# Editing a minibinder against an H-NS family protein

The target is an H-NS histone family protein from Comamonadaceae.

Target sequence: MTTSYKELIKQRDALEQAIAQARENELSEAVRQVRQLVSEFGLTVHDVFPSGRGASKQKSSTGSKVAPKYRDPVSGQTWTGRGKAPKWIDGKERSPYLIG

Starting binder: SREERLFRRYREAARNAESDEEFRRAFRDYYRSFVALISNPRLRRFLERREDKMMERLRSPEEAARYRDRVMRSPSAEEQTTYMLAFAAAVRQ

The two are predicted to dock like this:
Amino acid sequence: MTTSYKELIKQRDALEQAIAQARENELSEAVRQVRQLVSEFGLTVHDVFPSGRGASKQKSSTGSKVAPKYRDPVSGQTWTGRGKAPKWIDGKERSPYLIG
Amino acid sequence: SREERLFRRYREAARNAESDEEFRRAFRDYYRSFVALISNPRLRRFLERREDKMMERLRSPEEAARYRDRVMRSPSAEEQTTYMLAFAAAVRQ
Repeated sequence: MTTSYKELIKQRDALEQAIAQARENELSEAVRQVRQLVSEFGLTVHDVFPSGRGASKQKSSTGSKVAPKYRDPVSGQTWTGRGKAPKWIDGKERSPYLIG
Repeated sequence: SREERLFRRYREAARNAESDEEFRRAFRDYYRSFVALISNPRLRRFLERREDKMMERLRSPEEAARYRDRVMRSPSAEEQTTYMLAFAAAVRQ
């Protein structure tokens, strides 16, 4: 019945591992529930994370309402026409790449 | 970011809470502030309707302790937002 010090340390370590696993399981379930909300409401990342990294990383200061003006037909990459031109259009006639 | 600022404010308030009631108030302030950032009207309304059930759930000391531990251990605002939204989804039922 008496538990040794060494056995108590093993039990603590096992419990800590179980707690870590339980935390991982809880996070995975939370992610699943959020994905269900996204699907149900037809949400975007911005709807769920209003100041999310994608939104801030995507040049919120550029007036994100600017639609792409040019598209590379080979790669499918697009460009707004603002700022430094991408290599696929830099120094070239732009008319052939116009969208629409 | 505003979400990051809300997270840090919530975590500080949760750390300093001296009772379950103070913790529940900290969570409610965090929740309402987050909902105010939501522009999608269907999502905002859904979240607003869940506040009362979430607050009732947190009257349980076990639940309050669990959610307090979550904010203290969350490594990022995004993880905490995920847990909060999952909470709102869970009380829908």

All structures and binding effects here are computed, and confirming them would take experiments.

## 1. E78N/Y83E

Problem: In the binder's fifth helix, Glu78 rests on target Phe49, and Tyr83 on target Leu27 and Ala30. What does E78N/Y83E do?

Solution: Predicted affinity is far lower, so the starting design remains the parent, the design on which the next edits are made. No reliable complex emerges. A charge beside nonpolar target Leu27 may be costly, though the two edits cannot be separated.

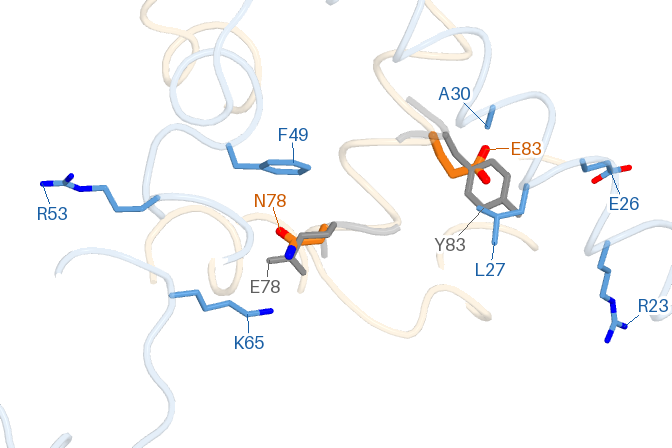
Y83E and E78N near target Leu27, Ala30 and Phe49, with old side chains gray, new ones orange and target residues blue. Here and below, any dashes link polar atoms that lie close in one sampled model; some don't hold up in repeat predictions, and the text doesn't count them.

## 2. F34M/R73W/L85V/R92I

Problem: Binder Phe34 touches target Pro50, Arg73 lies against the target's like-charged Arg23, Leu85 meets target Val34 and Val48, and Arg92 forms a salt bridge with target Glu40. How does F34M/R73W/L85V/R92I fare?

Solution: The variant is far inferior by the score and is dropped. Its placement is uncertain, but losing a salt bridge and shortening a nonpolar contact could outweigh any relief from charge repulsion.

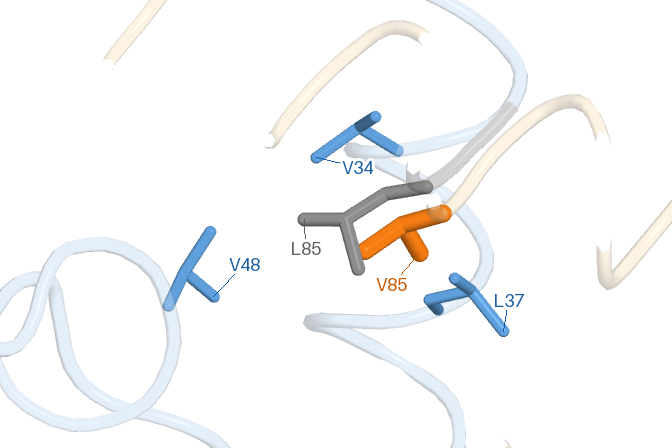
L85V beside target Val34, Leu37 and Val48, with the variant overlaid on the parent's pose.

## 3. R2Y/R42I/T81I/Y83L

Problem: Binder Arg2 grazes target Ser51, while Arg42, Thr81 and Tyr83 sit against target Phe41, Phe49 and the Leu27–Ala30 patch, respectively. What follows from R2Y/R42I/T81I/Y83L?

Solution: These edits are predicted to diminish binding sharply, and the parent stays. With no dependable structure, the cause remains open.

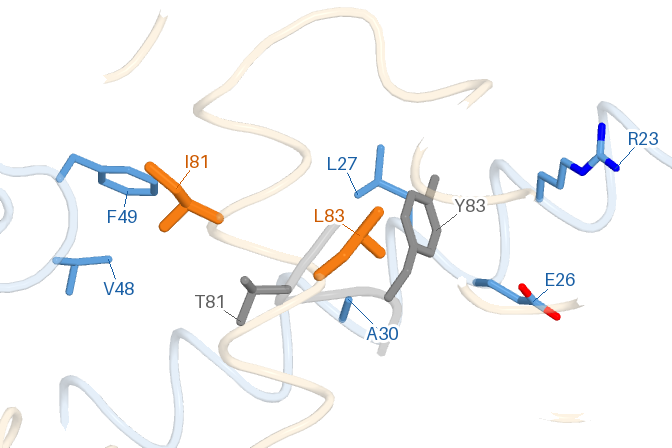
Y83L and T81I with target Leu27, Ala30, Val48 and Phe49.

## 4. E78V/T82R

Problem: Binder Glu78 contacts target Phe49, and Thr82, one turn along, faces target Ala30 and Val31. What happens with E78V/T82R?

Solution: Predicted affinity is much lower, and neither edit is kept. The binder cannot be placed with confidence. A long, charged arginine plausibly fits poorly against two small nonpolar residues.

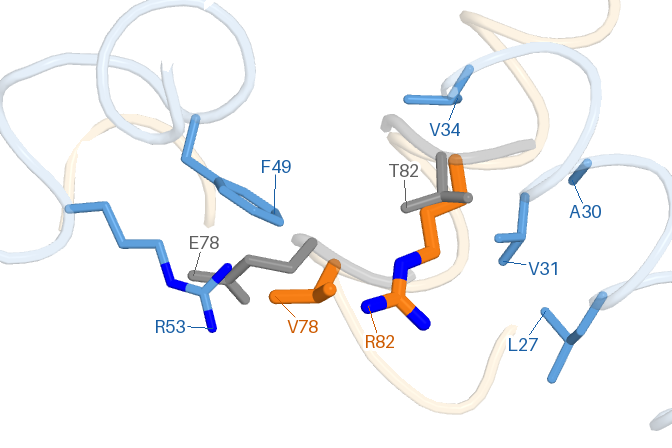
T82R and E78V near target Ala30, Val31 and Phe49.

## 5. I38M/N40D/F46Y/E79H

Problem: In a binder loop, Ile38 touches target Pro50 and Asn40 skims target Leu43 and Asp47. Binder Phe46 covers target Leu37 and Phe41, and Glu79 meets target Leu27. How does I38M/N40D/F46Y/E79H compare?

Solution: It is inferior by the score, so the parent stands. The geometry is unresolved, but the new aspartate might repel target Asp47, or the tyrosine hydroxyl might sit poorly on a greasy patch.

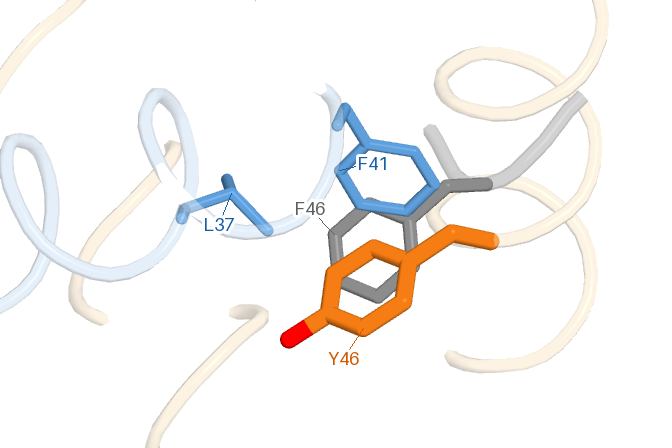
F46Y beside target Leu37 and Phe41.

## 6. R73H/T82I

Problem: Arg73, in the binder's fourth helix, holds a positive charge beside target Arg23. Binder Thr82 lies on target Ala30 and Val31. What does R73H/T82I change?

Solution: The pair is predicted to boost binding, and this variant becomes the parent. His73 stays against target Arg23 and hydrogen-bonds to it, while Ile82 keeps threonine's contacts and also reaches target Phe49. Mostly neutral histidine probably eases repulsion, and isoleucine suits a nonpolar surface. Either or both could account for the gain.

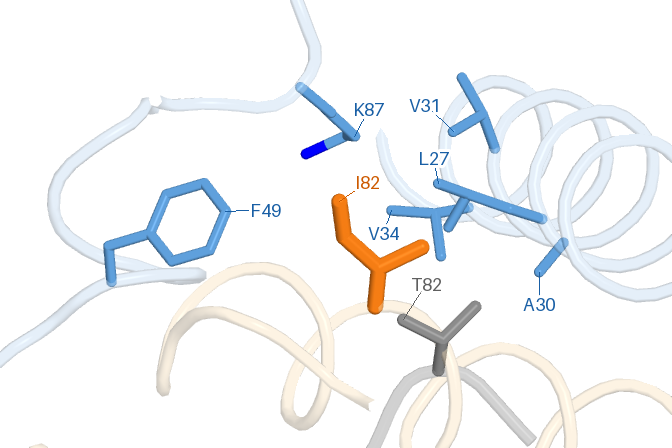
T82I among target Ala30, Val31, Val34 and Phe49.

## 7. L37Q/T81I

Problem: Leu37, in the binder's second helix, leans on target Pro50, and binder Thr81 on target Phe49. Where does L37Q/T81I lead?

Solution: Predicted affinity is about unchanged, and the parent is retained. Ile81 still touches target Phe49, but Gln37 finds no steady partner and binder Phe34 also leaves target Pro50. Those proline contacts may be dispensable, or the edits may offset each other.

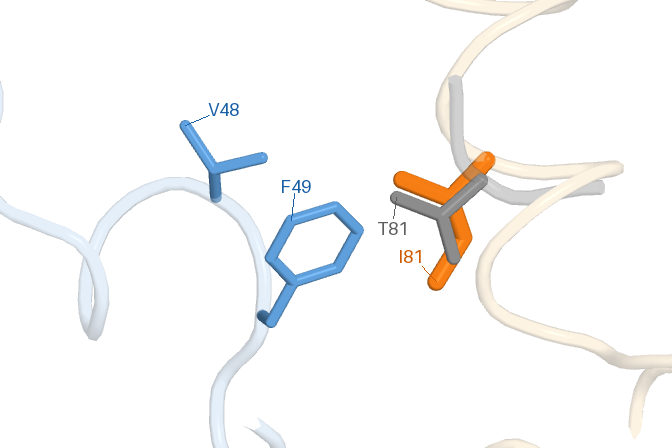
T81I next to target Val48 and Phe49.

## 8. L37F/H73A

Problem: Binder Leu37 contacts target Pro50, and His73 hydrogen-bonds to target Arg23. What is the effect of L37F/H73A?

Solution: Predicted affinity is lower, so both edits are discarded. Phe37 still meets target Pro50, but Ala73 hardly reaches target Arg23. Two salt bridges also disappear: binder Arg66 to target Glu26, and binder Asp69 to target Arg23. This suggests that histidine offers more than the absence of a positive charge, perhaps steadying the neighboring polar contacts.

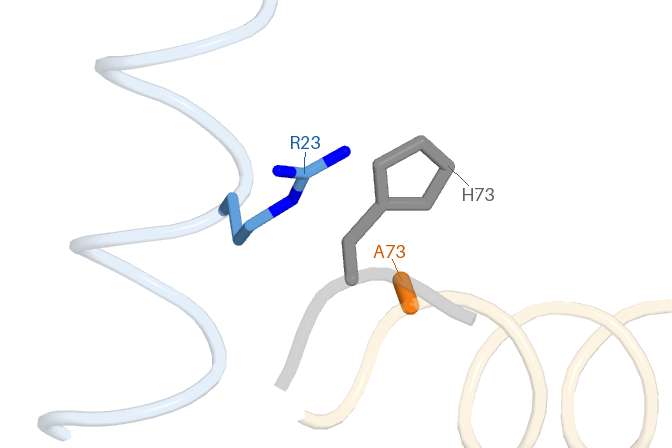
H73A opposite target Arg23.

## 9. E3K/R42A/F46Y/A86R

Problem: Binder Glu3 has a backbone hydrogen bond with target Ser51. Binder Arg42 and Phe46 share target Phe41, with Phe46 also on target Leu37, and Ala86 faces target Ala30 and Gln33. What comes of E3K/R42A/F46Y/A86R?

Solution: By the score it is far inferior, and it is set aside. No trustworthy arrangement is found. Arginine may be too bulky for binder position 86, although the other edits could contribute.

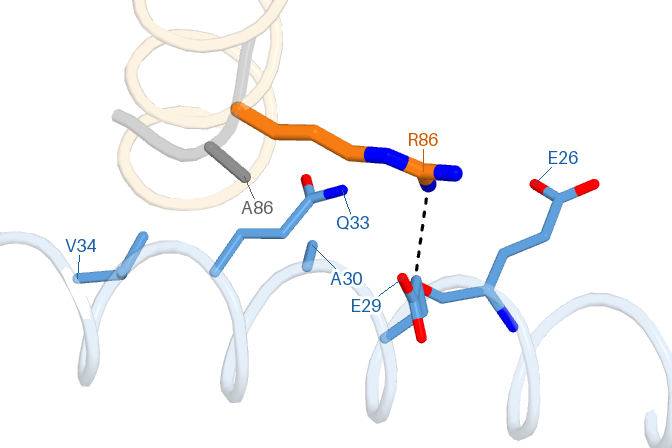
A86R near target Ala30, Gln33 and Val34.

## 10. R70L/A86G

Problem: Binder Arg70 forms a salt bridge with target Glu26, and Ala86 sits against target Ala30 and Gln33. How does the design respond to R70L/A86G?

Solution: Predicted affinity is higher, making this the new parent. Leu70 lies against target Glu26, and Gly86 only brushes the target. Binder Tyr83 gains contact with target Glu26 and Ala89 with target Gln33, while Leu85 eases off target Val34. Glycine usually destabilizes helices, but removing a methyl group here may let the surfaces settle together. Its share of the gain is not isolated.

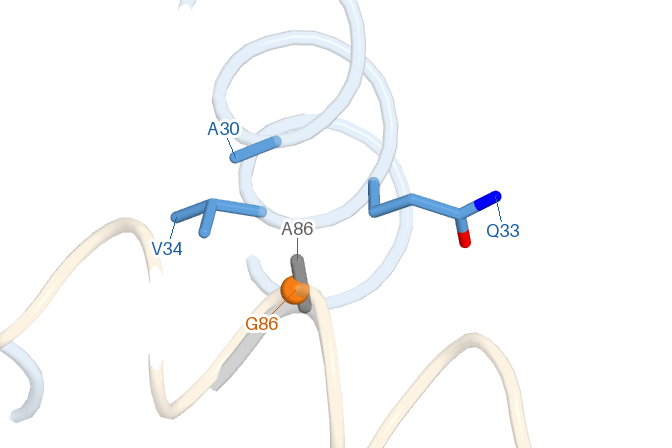
A86G facing target Ala30, Gln33 and Val34.

## 11. D69E/G86A

Problem: Binder Asp69 makes a salt bridge with target Arg23, and Gly86 skims target Ala30, Gln33 and Val34. What does adding one carbon to each, D69E/G86A, do?

Solution: It is predicted to diminish binding greatly, and the parent holds. Glu69 loses the salt bridge. Ala86 again meets target Ala30 and Gln33, while binder Leu70 and Ala89 part from target Glu26 and Gln33, respectively. Spacing seems to matter at one or both sites, even with charge conserved.

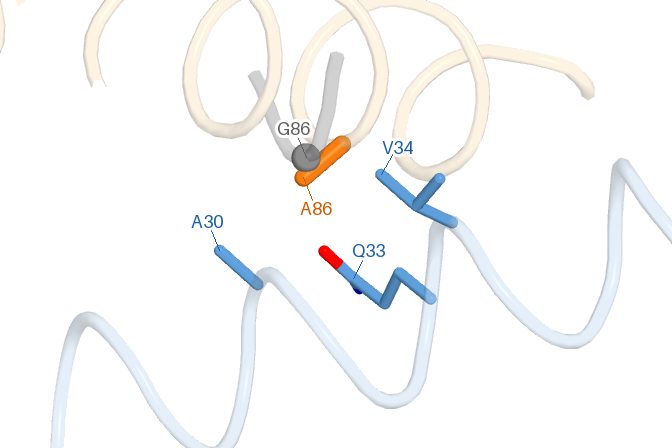
G86A with target Ala30, Gln33 and Val34.

## 12. I82A/L85F

Problem: Binder Ile82 spans target Ala30, Val31 and Phe49, whereas Leu85 lightly touches target Val34, Leu37 and Val48. What if I82A/L85F redistributes their bulk?

Solution: The variant has far lower predicted affinity and is not kept. Its binding mode is unclear. Alanine probably gives up central packing, and phenylalanine may crowd its neighbors.

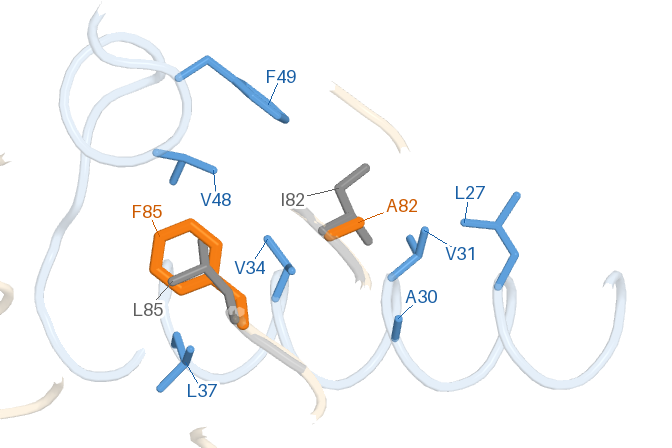
I82A and L85F near target Val31, Val34, Val48 and Phe49.

## 13. S1T/F34E

Problem: The binder's terminal Ser1 touches target Ser51, and its Phe34 rests on target Pro50. How does S1T/F34E perform?

Solution: The variant is about level by the score, so the parent continues. Thr1 keeps the contact with target Ser51, Glu34 has no lasting partner, and binder Leu37 slips off target Pro50. As in variant 7, packing on this proline appears to count for little.

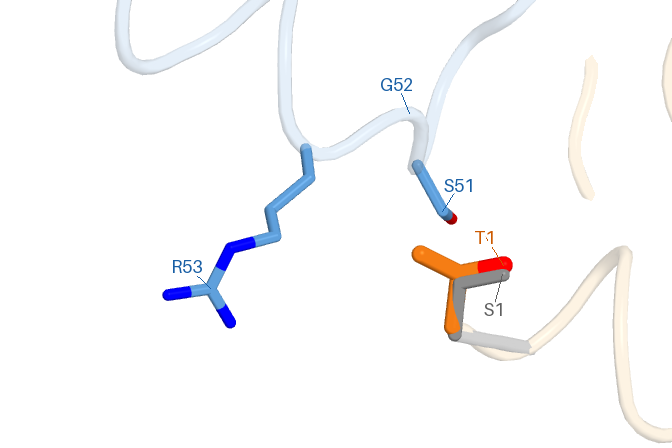
S1T near target Ser51, Gly52 and Arg53, with the parent overlaid on the new pose.

## 14. E3D/L70V/Y83F/A89I

Problem: Binder Glu3 lies along target Phe49, Pro50 and Ser51, and Leu70 on target Glu26. Binder Tyr83 covers target Glu26, Leu27 and Ala30, and Ala89 meets target Gln33 and Leu37. What results from E3D/L70V/Y83F/A89I?

Solution: The set is predicted to diminish binding and is left behind. Asp3 hydrogen-bonds to target Ser51, Val70 makes a backbone hydrogen bond with target Arg23, Ile89 keeps alanine's partners, and binder Leu85 regains target Val34. However, Phe83 loses target Ala30, Val70 leaves target Glu26, and binder His73 loses its hydrogen bond to target Arg23. These losses may outweigh the additions.

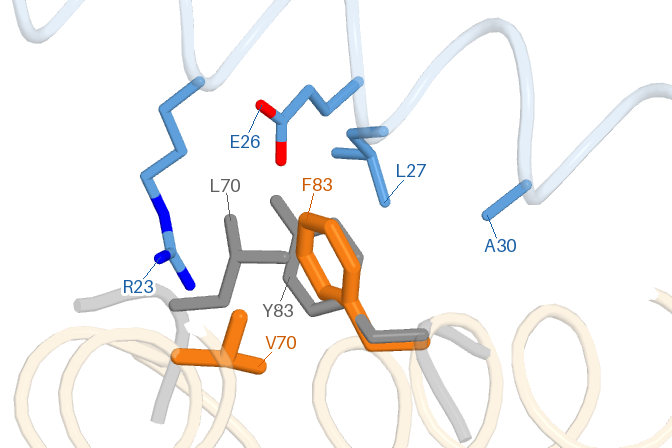
Y83F and L70V with target Arg23, Glu26, Leu27 and Ala30.

## 15. E3M/F34Y/L37Q/L43F

Problem: Binder Glu3 touches target Phe49 through Ser51, binder Phe34 and Leu37 share target Pro50, and binder Leu43 meets the target's own Leu43. What does E3M/F34Y/L37Q/L43F bring?

Solution: This variant is superior by the score and takes over as parent. Met3 and Gln37 contact target Pro50, Tyr34 hydrogen-bonds to the backbone of target Val48, and Phe43 reaches target Phe41 as well as Leu43. Binder Asn40 loses contact with target Asp47. The new hydrogen bond and wider aromatic packing are plausible contributors, but neither is tested alone.

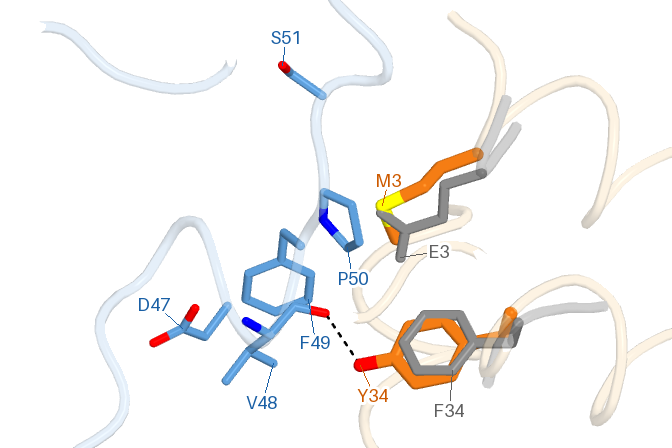
E3M and F34Y beside target Val48, Phe49 and Pro50.

## 16. F46V/E79R/Y83N/R92A

Problem: Binder Phe46 covers target Leu37 and Phe41, Glu79 touches target Leu27, Tyr83 lies on target Glu26 and Leu27, and Arg92 pairs with target Glu40. How does F46V/E79R/Y83N/R92A fare?

Solution: Predicted affinity is lower, and the parent remains. Arg79 adds a salt bridge to target Glu24, and binder Ile82 and Leu85 pick up target Leu27 and Val34, respectively. Yet Val46 keeps only target Phe41, Asn83 makes scant contact, and Ala92 has no steady partner. The gains probably cannot repay two lost rings and the original salt bridge.

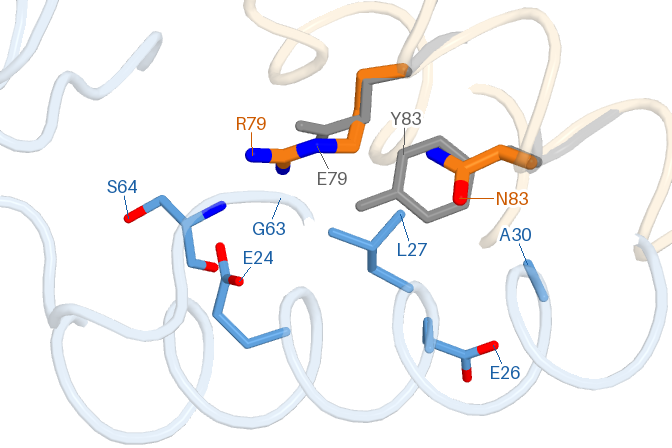
Y83N and E79R near target Glu24, Glu26 and Leu27, with the parent overlaid on the new pose.

## What the predictions favor

The best design is variant 15, which carries R73H/T82I, R70L/A86G and E3M/F34Y/L37Q/L43F. Its predicted affinity is far higher than the starting design's, and its interface is modelled with confidence.

Final binder: SRMERLFRRYREAARNAESDEEFRRAFRDYYRSYVAQISNPRFRRFLERREDKMMERLRSPEEAARYRDLVMHSPSAEEQTIYMLGFAAAVRQ

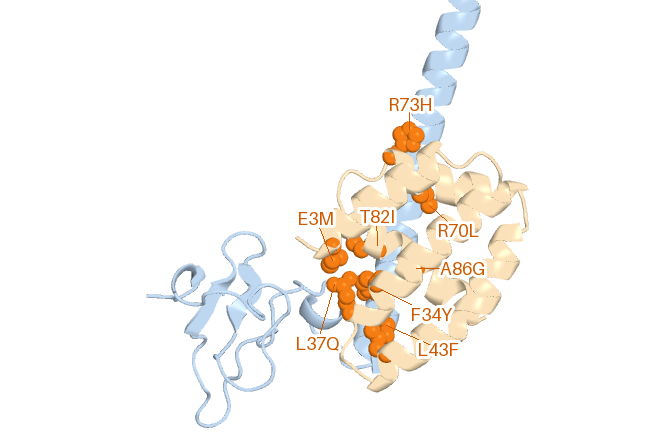
The final complex, with the target pale blue, the binder pale orange and side chains that differ from the start as orange spheres.

Because edits always came in groups, preferences at single positions are inferences. The predictions favor nonpolar and aromatic side chains over the target's greasy surface: binder Ile82 on target Ala30, Val31 and Phe49, binder Tyr83 over target Leu27, and binder Phe43 and Phe46 around target Phe41. Binder positions 86 and 89 fare best in designs that keep them small, as glycine and alanine.

Around this core, they favor well-matched polar partners: binder Asp69 and His73 for target Arg23, binder Arg66 for target Glu26 with Leu70 alongside, binder Arg92 for target Glu40, and binder Tyr34 for the backbone of target Val48. Packing on target Pro50 looks more negotiable.

On the binder, the predictions argue against arginine at 73, 82 or 86, trimming His73 or Ile82 to alanine, lengthening Asp69, and removing the rings at 46 and 83.